Student: Which surface of the target does this minibinder cover?

Tutor: The target is a bacterial nucleotidyl transferase domain-containing protein, and the binder lies across a patch of strands flanked by helices and loops. Every structure and binding effect we discuss comes from computed models of the complex, with nothing measured.

Student: Here is the target sequence: MRKLKAAGIILAAGQGKRMNSTISNKVTLNLGDKPMVKKTVEVLRKAGIKPIVIVVGFQKESVTNLFKNQKDIIFAEQHDRLGTAHAAQEGMRMLPKNVKDFFVVNGDDSAFYKPDIFDKLFSEHKKNKNAITFLTLRVKNPFGLGRIIRSRLGKVVAIFEEKDASEKQRRIKEINPGCYLFNIDFFRKNISKTPKSSVTGEFYIVSLIPLALKDGKKVEGIDAGHIPWRGVNTNEELEEATKIFLEFQKSES

And the starting binder, our first parent sequence: MTKEEREEIKEEIKEYYEEYDDIFDYYLKILVGDGKTYDLDDDVLDEMDDDDLLFLHRIMKAIE

Here is the predicted structure of the unmutated complex.
Amino acid sequence: MRKLKAAGIILAAGQGKRMNSTISNKVTLNLGDKPMVKKTVEVLRKAGIKPIVIVVGFQKESVTNLFKNQKDIIFAEQHDRLGTAHAAQEGMRMLPKNVKDFFVVNGDDSAFYKPDIFDKLFSEHKKNKNAITFLTLRVKNPFGLGRIIRSRLGKVVAIFEEKDASEKQRRIKEINPGCYLFNIDFFRKNISKTPKSSVTGEFYIVSLIPLALKDGKKVEGIDAGHIPWRGVNTNEELEEATKIFLEFQKSES
Amino acid sequence: MTKEEREEIKEEIKEYYEEYDDIFDYYLKILVGDGKTYDLDDDVLDEMDDDDLLFLHRIMKAIE
Repeated sequence: MRKLKAAGIILAAGQGKRMNSTISNKVTLNLGDKPMVKKTVEVLRKAGIKPIVIVVGFQKESVTNLFKNQKDIIFAEQHDRLGTAHAAQEGMRMLPKNVKDFFVVNGDDSAFYKPDIFDKLFSEHKKNKNAITFLTLRVKNPFGLGRIIRSRLGKVVAIFEEKDASEKQRRIKEINPGCYLFNIDFFRKNISKTPKSSVTGEFYIVSLIPLALKDGKKVEGIDAGHIPWRGVNTNEELEEATKIFLEFQKSES
Repeated sequence: MTKEEREEIKEEIKEYYEEYDDIFDYYLKILVGDGKTYDLDDDVLDEMDDDDLLFLHRIMKAIE
């Protein structure tokens, strides 16, 4: 029986304006035969992650209606558009008191992860007593994705978003897909310390990484290399993700 | 840290800044904590305590 001693938080509050989804949350759009958020829940369940908190917001009923009467699913609500740090904080507040570590994943692009990715993250997290352990991937086209900056010794030093990256940094192929594992005591202590973006007015979960490093805490980016994965922010990207996902399912059978 | 050691650290940070100003900005937002972007000038570095200055130096040196 597959079992991880970790809870999971799914971020599903965002509007997804570029996908023209006005009556439902974008995470309810299908990836193959099922809504993306349903596939994300299946991924976490296969990894033995429980309970699962889904953070809802924009068109919240479109998401909550998919999971009625499911005992392992808890909903948290993000009422204000304050970013991923705020969304994750709302999710963390709904976790049972005995949770020591928890994953945070996106509701729209997390269908591609096999259980062994979560096993690897959790194993390294506990072995090294990390405050943060997160997934990194290598991709052919990193446009729009956070770029991983490592020291000469391979330690994560920074993550630069597309808008903040230099031309040299934009060529980096190692990216942040948004799959994190947090120690709950670290997260609780530090989430309110995340800075407000001067551009968006939002608070981003990725800012916990430099906060951890400044505080002398361990942070580990686990490079899983090249897996079939695609970020989903436009309808064109959803079409590409569907092709990749269907090919991925064939190889698993 | 001696006065001479502190001045050497500051000069090395200024040298790293020429290529890695974005790493400087990235961490300065955390160290100062007010969410503002600061240019590299003497006031910002002179206001840091020794621990923060050493941390900034280590991070920027590790990238080199």

Each change is in the binder. How is the A62→G mutant predicted to bind compared with the parent?

Tutor: More tightly. In the binder's fourth helix, A62 only grazes the target's S151 and R152, whereas G62 makes a backbone-to-backbone hydrogen bond with R152. Removing the methyl group probably lets the main chains approach. Binder I59 loses its packing against target V157, but the mutant still becomes the parent sequence.

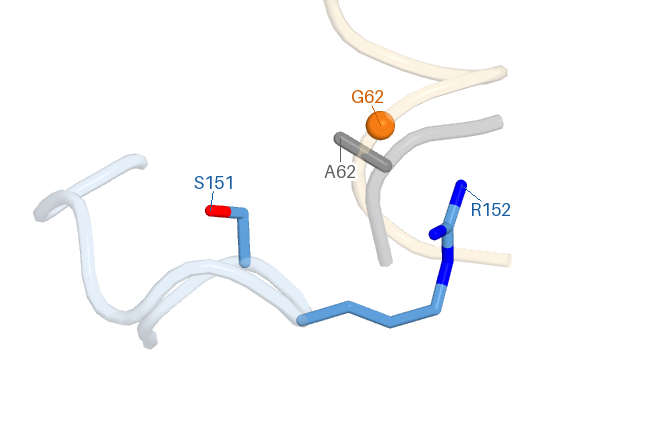
A62→G beside target S151 and R152, with the old side chain gray, the new one orange and target residues blue. These views use one predicted model apiece and draw its polar contacts as dashes; the text goes by what most predictions agree on, which may be fewer bonds.

Student: True or false: I23→L, I63→V and E64→K together strengthen predicted binding.

Tutor: False; it gets weaker. In the second helix, L23 keeps target F160 but loses V157. The shorter V63 merely brushes V157, and K64 gives up the terminal backbone hydrogen bond to target R152. Binder I59 regains V157, apparently too little compensation. We can't single out one change, and the parent stays.

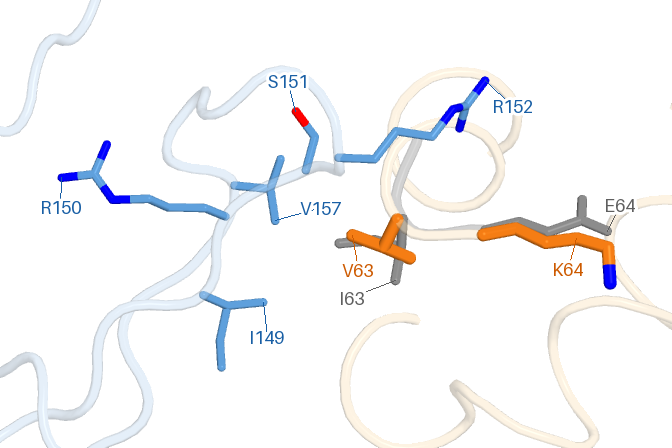
I63→V and E64→K near target R150, S151, R152 and V157.

Student: Does L31→F retain, exceed or fall short of the parent's modelled binding?

Tutor: It falls short. Both side chains rest against target K214 from the second helix, but binder Y27 no longer packs against target V157. The rigid ring may disturb how the helix sits.

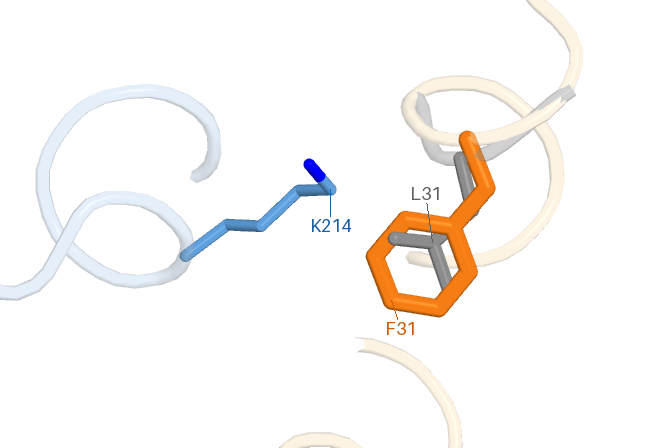
L31→F beside target K214.

Student: How's binding affected by I59→L?

Tutor: Negatively, in the prediction. I59, in the fourth helix, lightly touches target V157 and L213; leucine reaches only V157. The hydrogen bond from binder G62 to target R152 also disappears, so the different branching may shift the helix end.

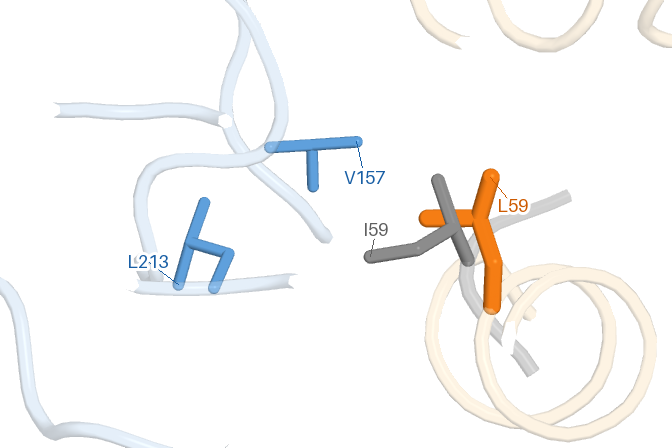
I59→L with target V157 and L213.

Student: Would you expect D52→M, F55→Y and I63→V to loosen the binder's hold?

Tutor: Yes, the predicted hold is far looser. In the parent's fourth helix, D52 forms a salt bridge with target K214, F55 lies against L213 and K214, and I63 against V157. Methionine cannot make that salt bridge, but the mutant has no reliable placement on the target, so I can't describe new contacts or apportion blame.

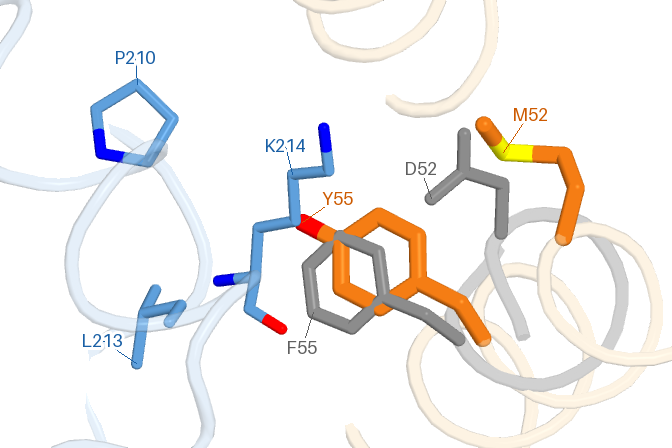
F55→Y and D52→M near target P210, L213 and K214.

Student: Describe how the I30→Q mutant binds relative to the parent.

Tutor: Far more weakly, by prediction. I30 extends from the second helix into a hydrophobic patch formed by target P195, P210 and L211. With glutamine, the binder finds no trustworthy position. A polar amide probably pays to shed its water there and gets little back.

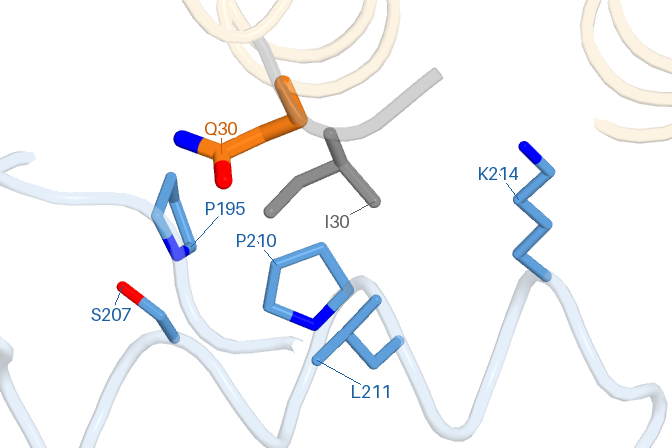
I30→Q among target P195, P210 and L211.

Student: True or false: D22→N strengthens binding.

Tutor: True, predicted binding improves greatly. Like aspartate, N22 in the second helix leans on target F160 and hydrogen-bonds to Q169, but it adds a hydrogen bond to the backbone of D164. Its amide can donate to a carbonyl, which a carboxylate cannot, and dropping a negative charge near D164 may help. Binder E19 also gains a salt bridge with target K168. This is the new parent sequence.

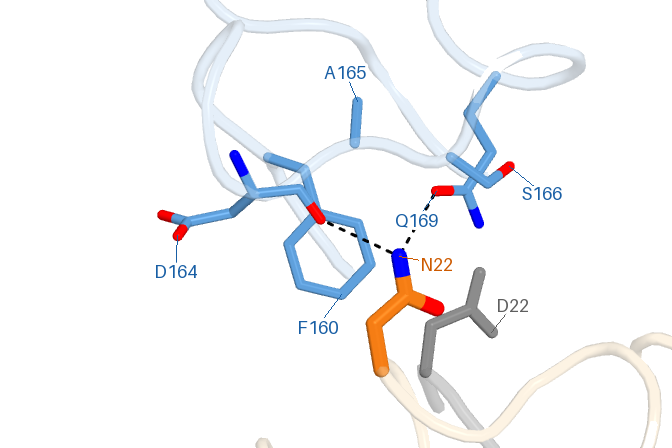
D22→N with target F160, D164 and Q169.

Student: Do K10→I, K29→Q and I63→L together retain, exceed or fall short of that parent's binding?

Tutor: They're predicted to exceed it, and all are carried forward. Position 10, in the first helix, has no lasting target contact with either residue. K29 had none either, but Q29 settles against target P195. L63 trades firm contact with target V157 for light touches along I149, R150, S151 and V157. The new P195 contact could contribute, though no change is isolated.

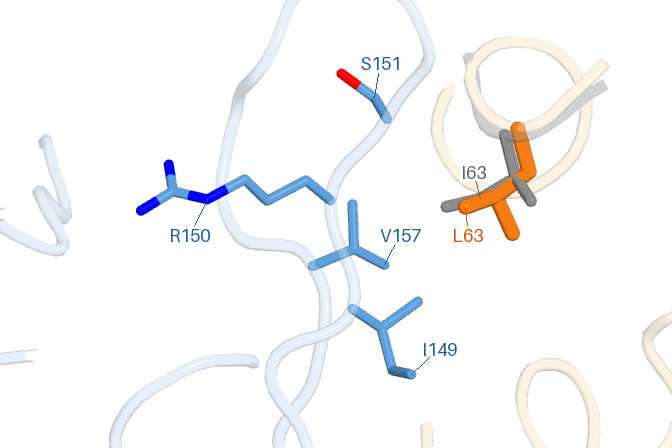
I63→L beside target I149, R150, S151 and V157.

Student: How's binding affected by F55→Y on its own?

Tutor: Very negatively, according to the model. Y55 keeps phenylalanine's contacts with target L213 and K214 and even adds a hydrogen bond to the backbone of P210, so the contacts don't explain the loss. Burying a hydroxyl may cost more than that bond returns. The parent keeps F55.

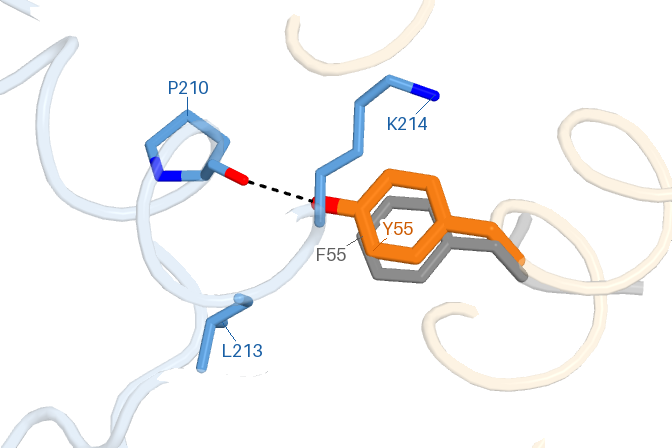
F55→Y with target P210, L213 and K214.

Student: Would you expect G62→L to loosen the hold?

Tutor: Yes, the computed hold loosens. Leucine skims target S151, R152 and V157, but the backbone hydrogen bond to R152 is gone. Elsewhere, binder Q29 leaves target P195, and Y26 loses the hydrogen bond it makes in the parent to the target's V206 backbone. Alanine and leucine both trail glycine, suggesting that a side chain gets in the way.

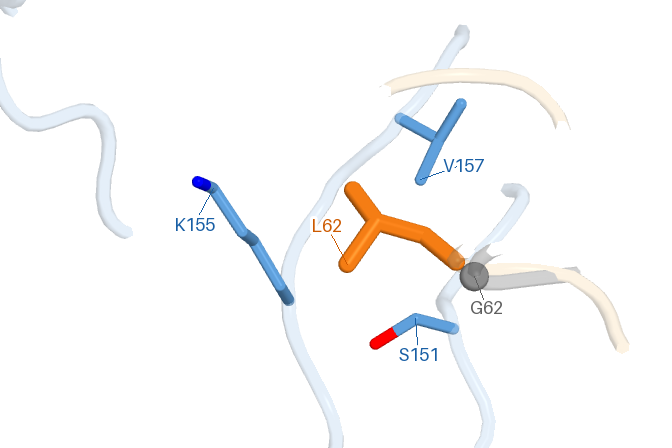
G62→L near target S151, K155 and V157.

Student: How does the L31→Y mutant bind compared with the parent?

Tutor: It's predicted to bind more weakly. Tyrosine still meets target K214, while binder I23 gains contact with V157 and I30 with K214. Those additions don't account for a decline, but as with phenylalanine, a ring seems to suit this spot less than leucine.

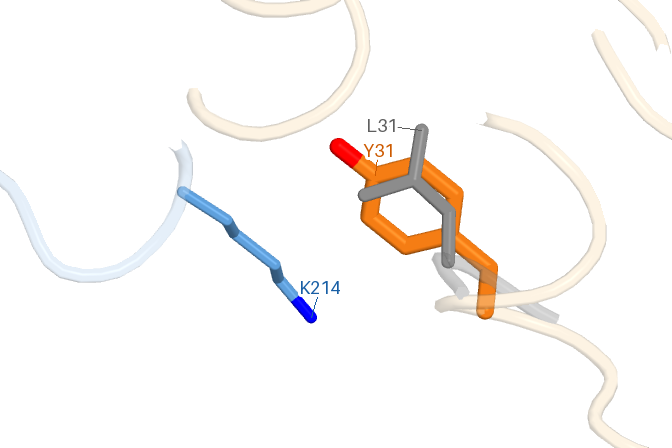
L31→Y beside target K214.

Student: True or false: N22→D strengthens binding.

Tutor: False; modelled binding gets weaker. Aspartate keeps target F160 and Q169 but loses the hydrogen bond to the D164 backbone, and binder Y26 loses its bond to V206. This reversal supports the idea that position 22 needs a donor, so N22 stays.

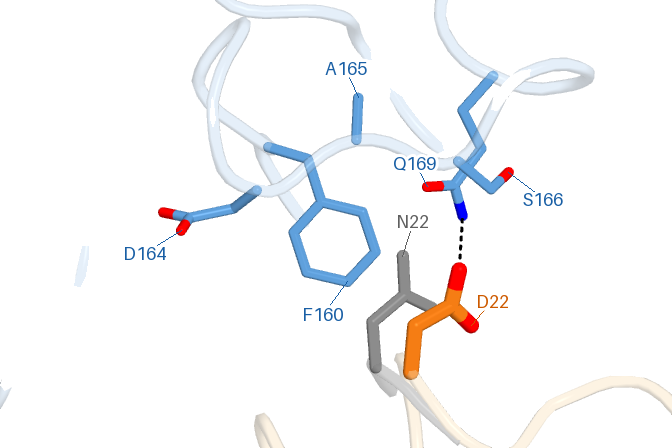
N22→D with target F160, D164 and Q169.

Student: Does E64→D retain, exceed or fall short of the parent's binding?

Tutor: It retains it, as far as the prediction shows. Either terminal residue hydrogen-bonds to target R152 through its own backbone, which may be why shortening the side chain matters little. The parent keeps E64.

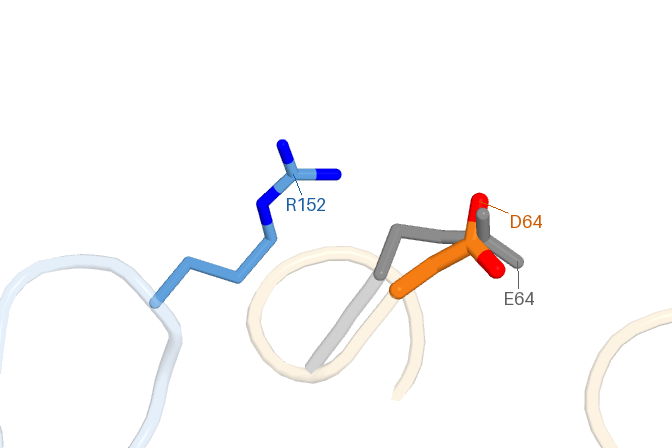
E64→D beside target R152.

Student: How's binding affected by L31→E?

Tutor: The predicted effect is negative. Glutamate might look like a partner for target K214, yet it only lies against the lysine, as leucine does, without a salt bridge. Leucine is probably the better match for the hydrocarbon stem of that side chain.

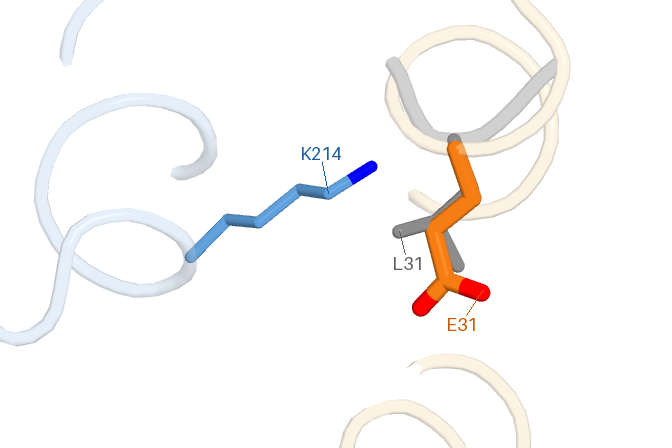
L31→E beside target K214.

Student: Would you expect I23→T, Y26→L and L31→F to loosen the hold?

Tutor: Yes, sharply in the model. T23 only brushes target F160 and its surroundings, where isoleucine sat firmly. L26 keeps F160 and P210 but loses tyrosine's contact with A158 and its hydrogen bond to the V206 backbone. F31 still meets K214. That change was unfavorable alone in an earlier parent, but each one's share here is unknown.

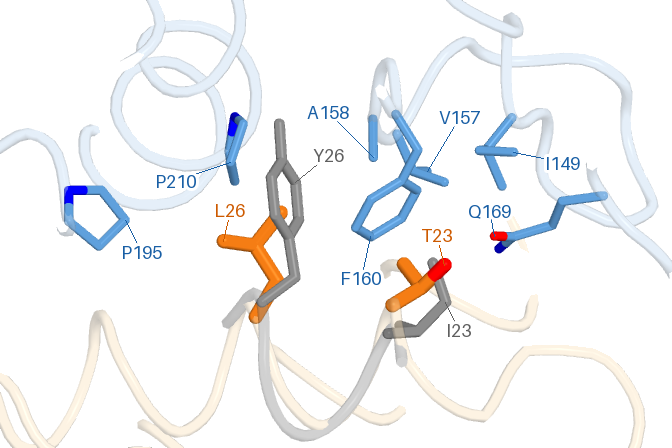
Y26→L and I23→T near target A158, F160 and P210.

Student: Describe how the mutant with N22→F, I23→M and I30→W binds relative to the parent.

Tutor: Its predicted binding is much weaker. F22 touches target F160 and Q169 but makes none of asparagine's hydrogen bonds. M23 extends to I149 and A158, while W30 keeps P210 and L211 but loses P195. Binder Y26 leaves P210 and switches its hydrogen bond from V206 to I159, and the E19 salt bridge breaks. Binder R58 and I59 gain contacts with target L213 and V157, respectively. The combined bulk appears to push the binder into a poorer fit.

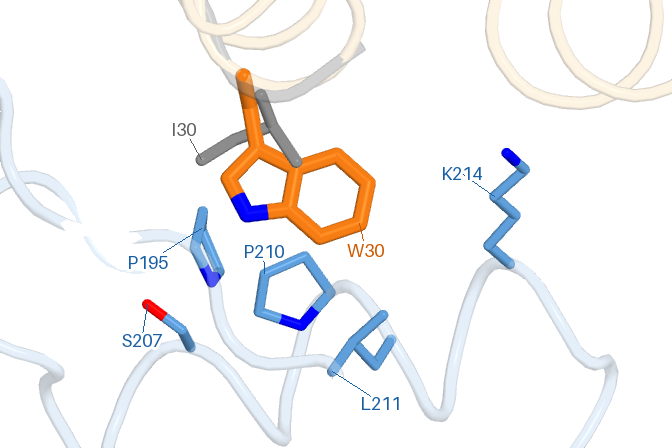
I30→W near target P195, P210 and L211, with the old binder laid onto the new pose.

Student: True or false: D49→S strengthens binding.

Tutor: False; predicted binding is essentially unchanged. This loop position makes no sustained target contact as aspartate or serine, so the parent stays as it is.

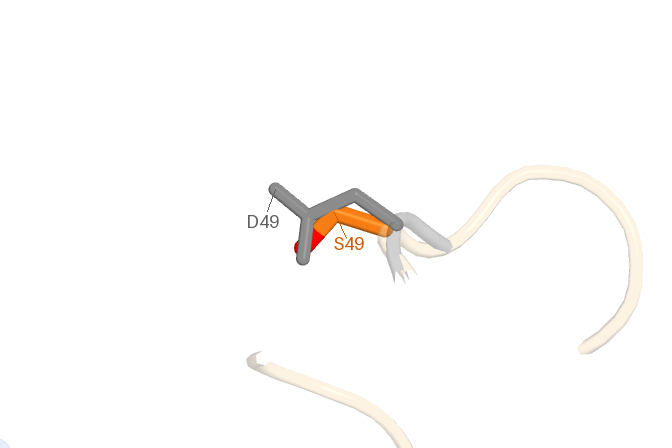
D49→S, with no target residue close enough to be drawn.

Student: Do E19→Y, L31→T and I59→T together retain, exceed or fall short of the parent's binding?

Tutor: They fall far short in the prediction. Y19, in the first helix, loses the salt bridge to target K168 and finds no stable replacement. T31 still meets K214, and T59 grazes V157 but no longer L213. Binder L63 gains packing against V157, while Y26 loses its bond to V206. Losing a charge pair and hydrophobic surface could both matter, but their effects can't be separated.

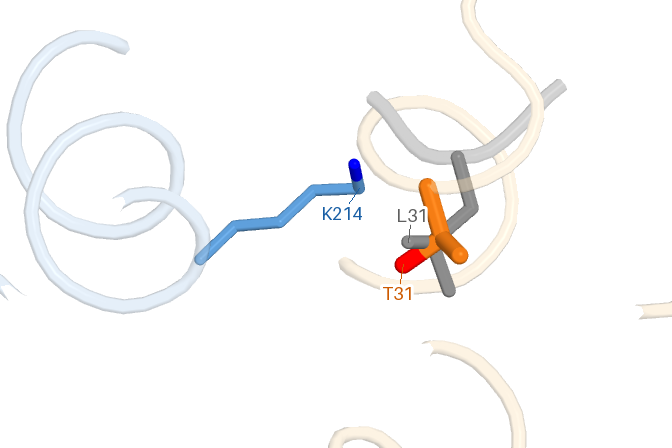
L31→T beside target K214.

Student: Which design is best overall?

Tutor: The one carrying K10→I, D22→N, K29→Q, A62→G and I63→L. It has a confidently modelled interface and is predicted to bind far better than the start.

Its sequence is: MTKEEREEIIEEIKEYYEEYDNIFDYYLQILVGDGKTYDLDDDVLDEMDDDDLLFLHRIMKGLE

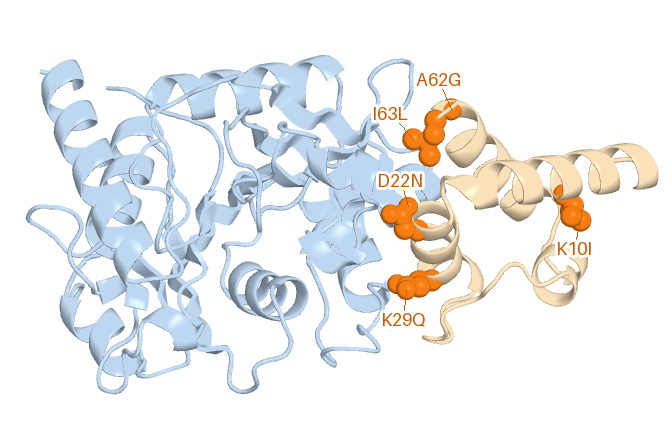
The whole final complex, with the target pale blue, the binder pale orange and side chains that differ from the start as orange spheres.

Student: So what does this target want from a binder?

Tutor: The predictions favor a largely hydrophobic center. Binder I30 fits target P195, P210 and L211, L31 lies along K214, and F55 covers L213 and K214. I23, Y26 and Y27 cover the stretch from V157 to F160, with the tyrosines also reaching P210 and hydrogen-bonding to target backbone, though none of these was changed alone.

Around that center, they favor a neutral hydrogen-bond donor at binder 22 for the target's D164 backbone, and glycine at 62 for a close approach to R152. Acidic E19 and D52 pair with target K168 and K214, although their separate value is untested. Positions 49 and 64 tolerate the modest changes tried.

The models argue against a polar amide at 30, aromatics or glutamate at 31, tyrosine at 55, leucine at 59, aspartate at 22 and added bulk at 62. On this surface, an extra contact helps only when the side chain also suits its surroundings, so the predictions favor a good fit over more contacts.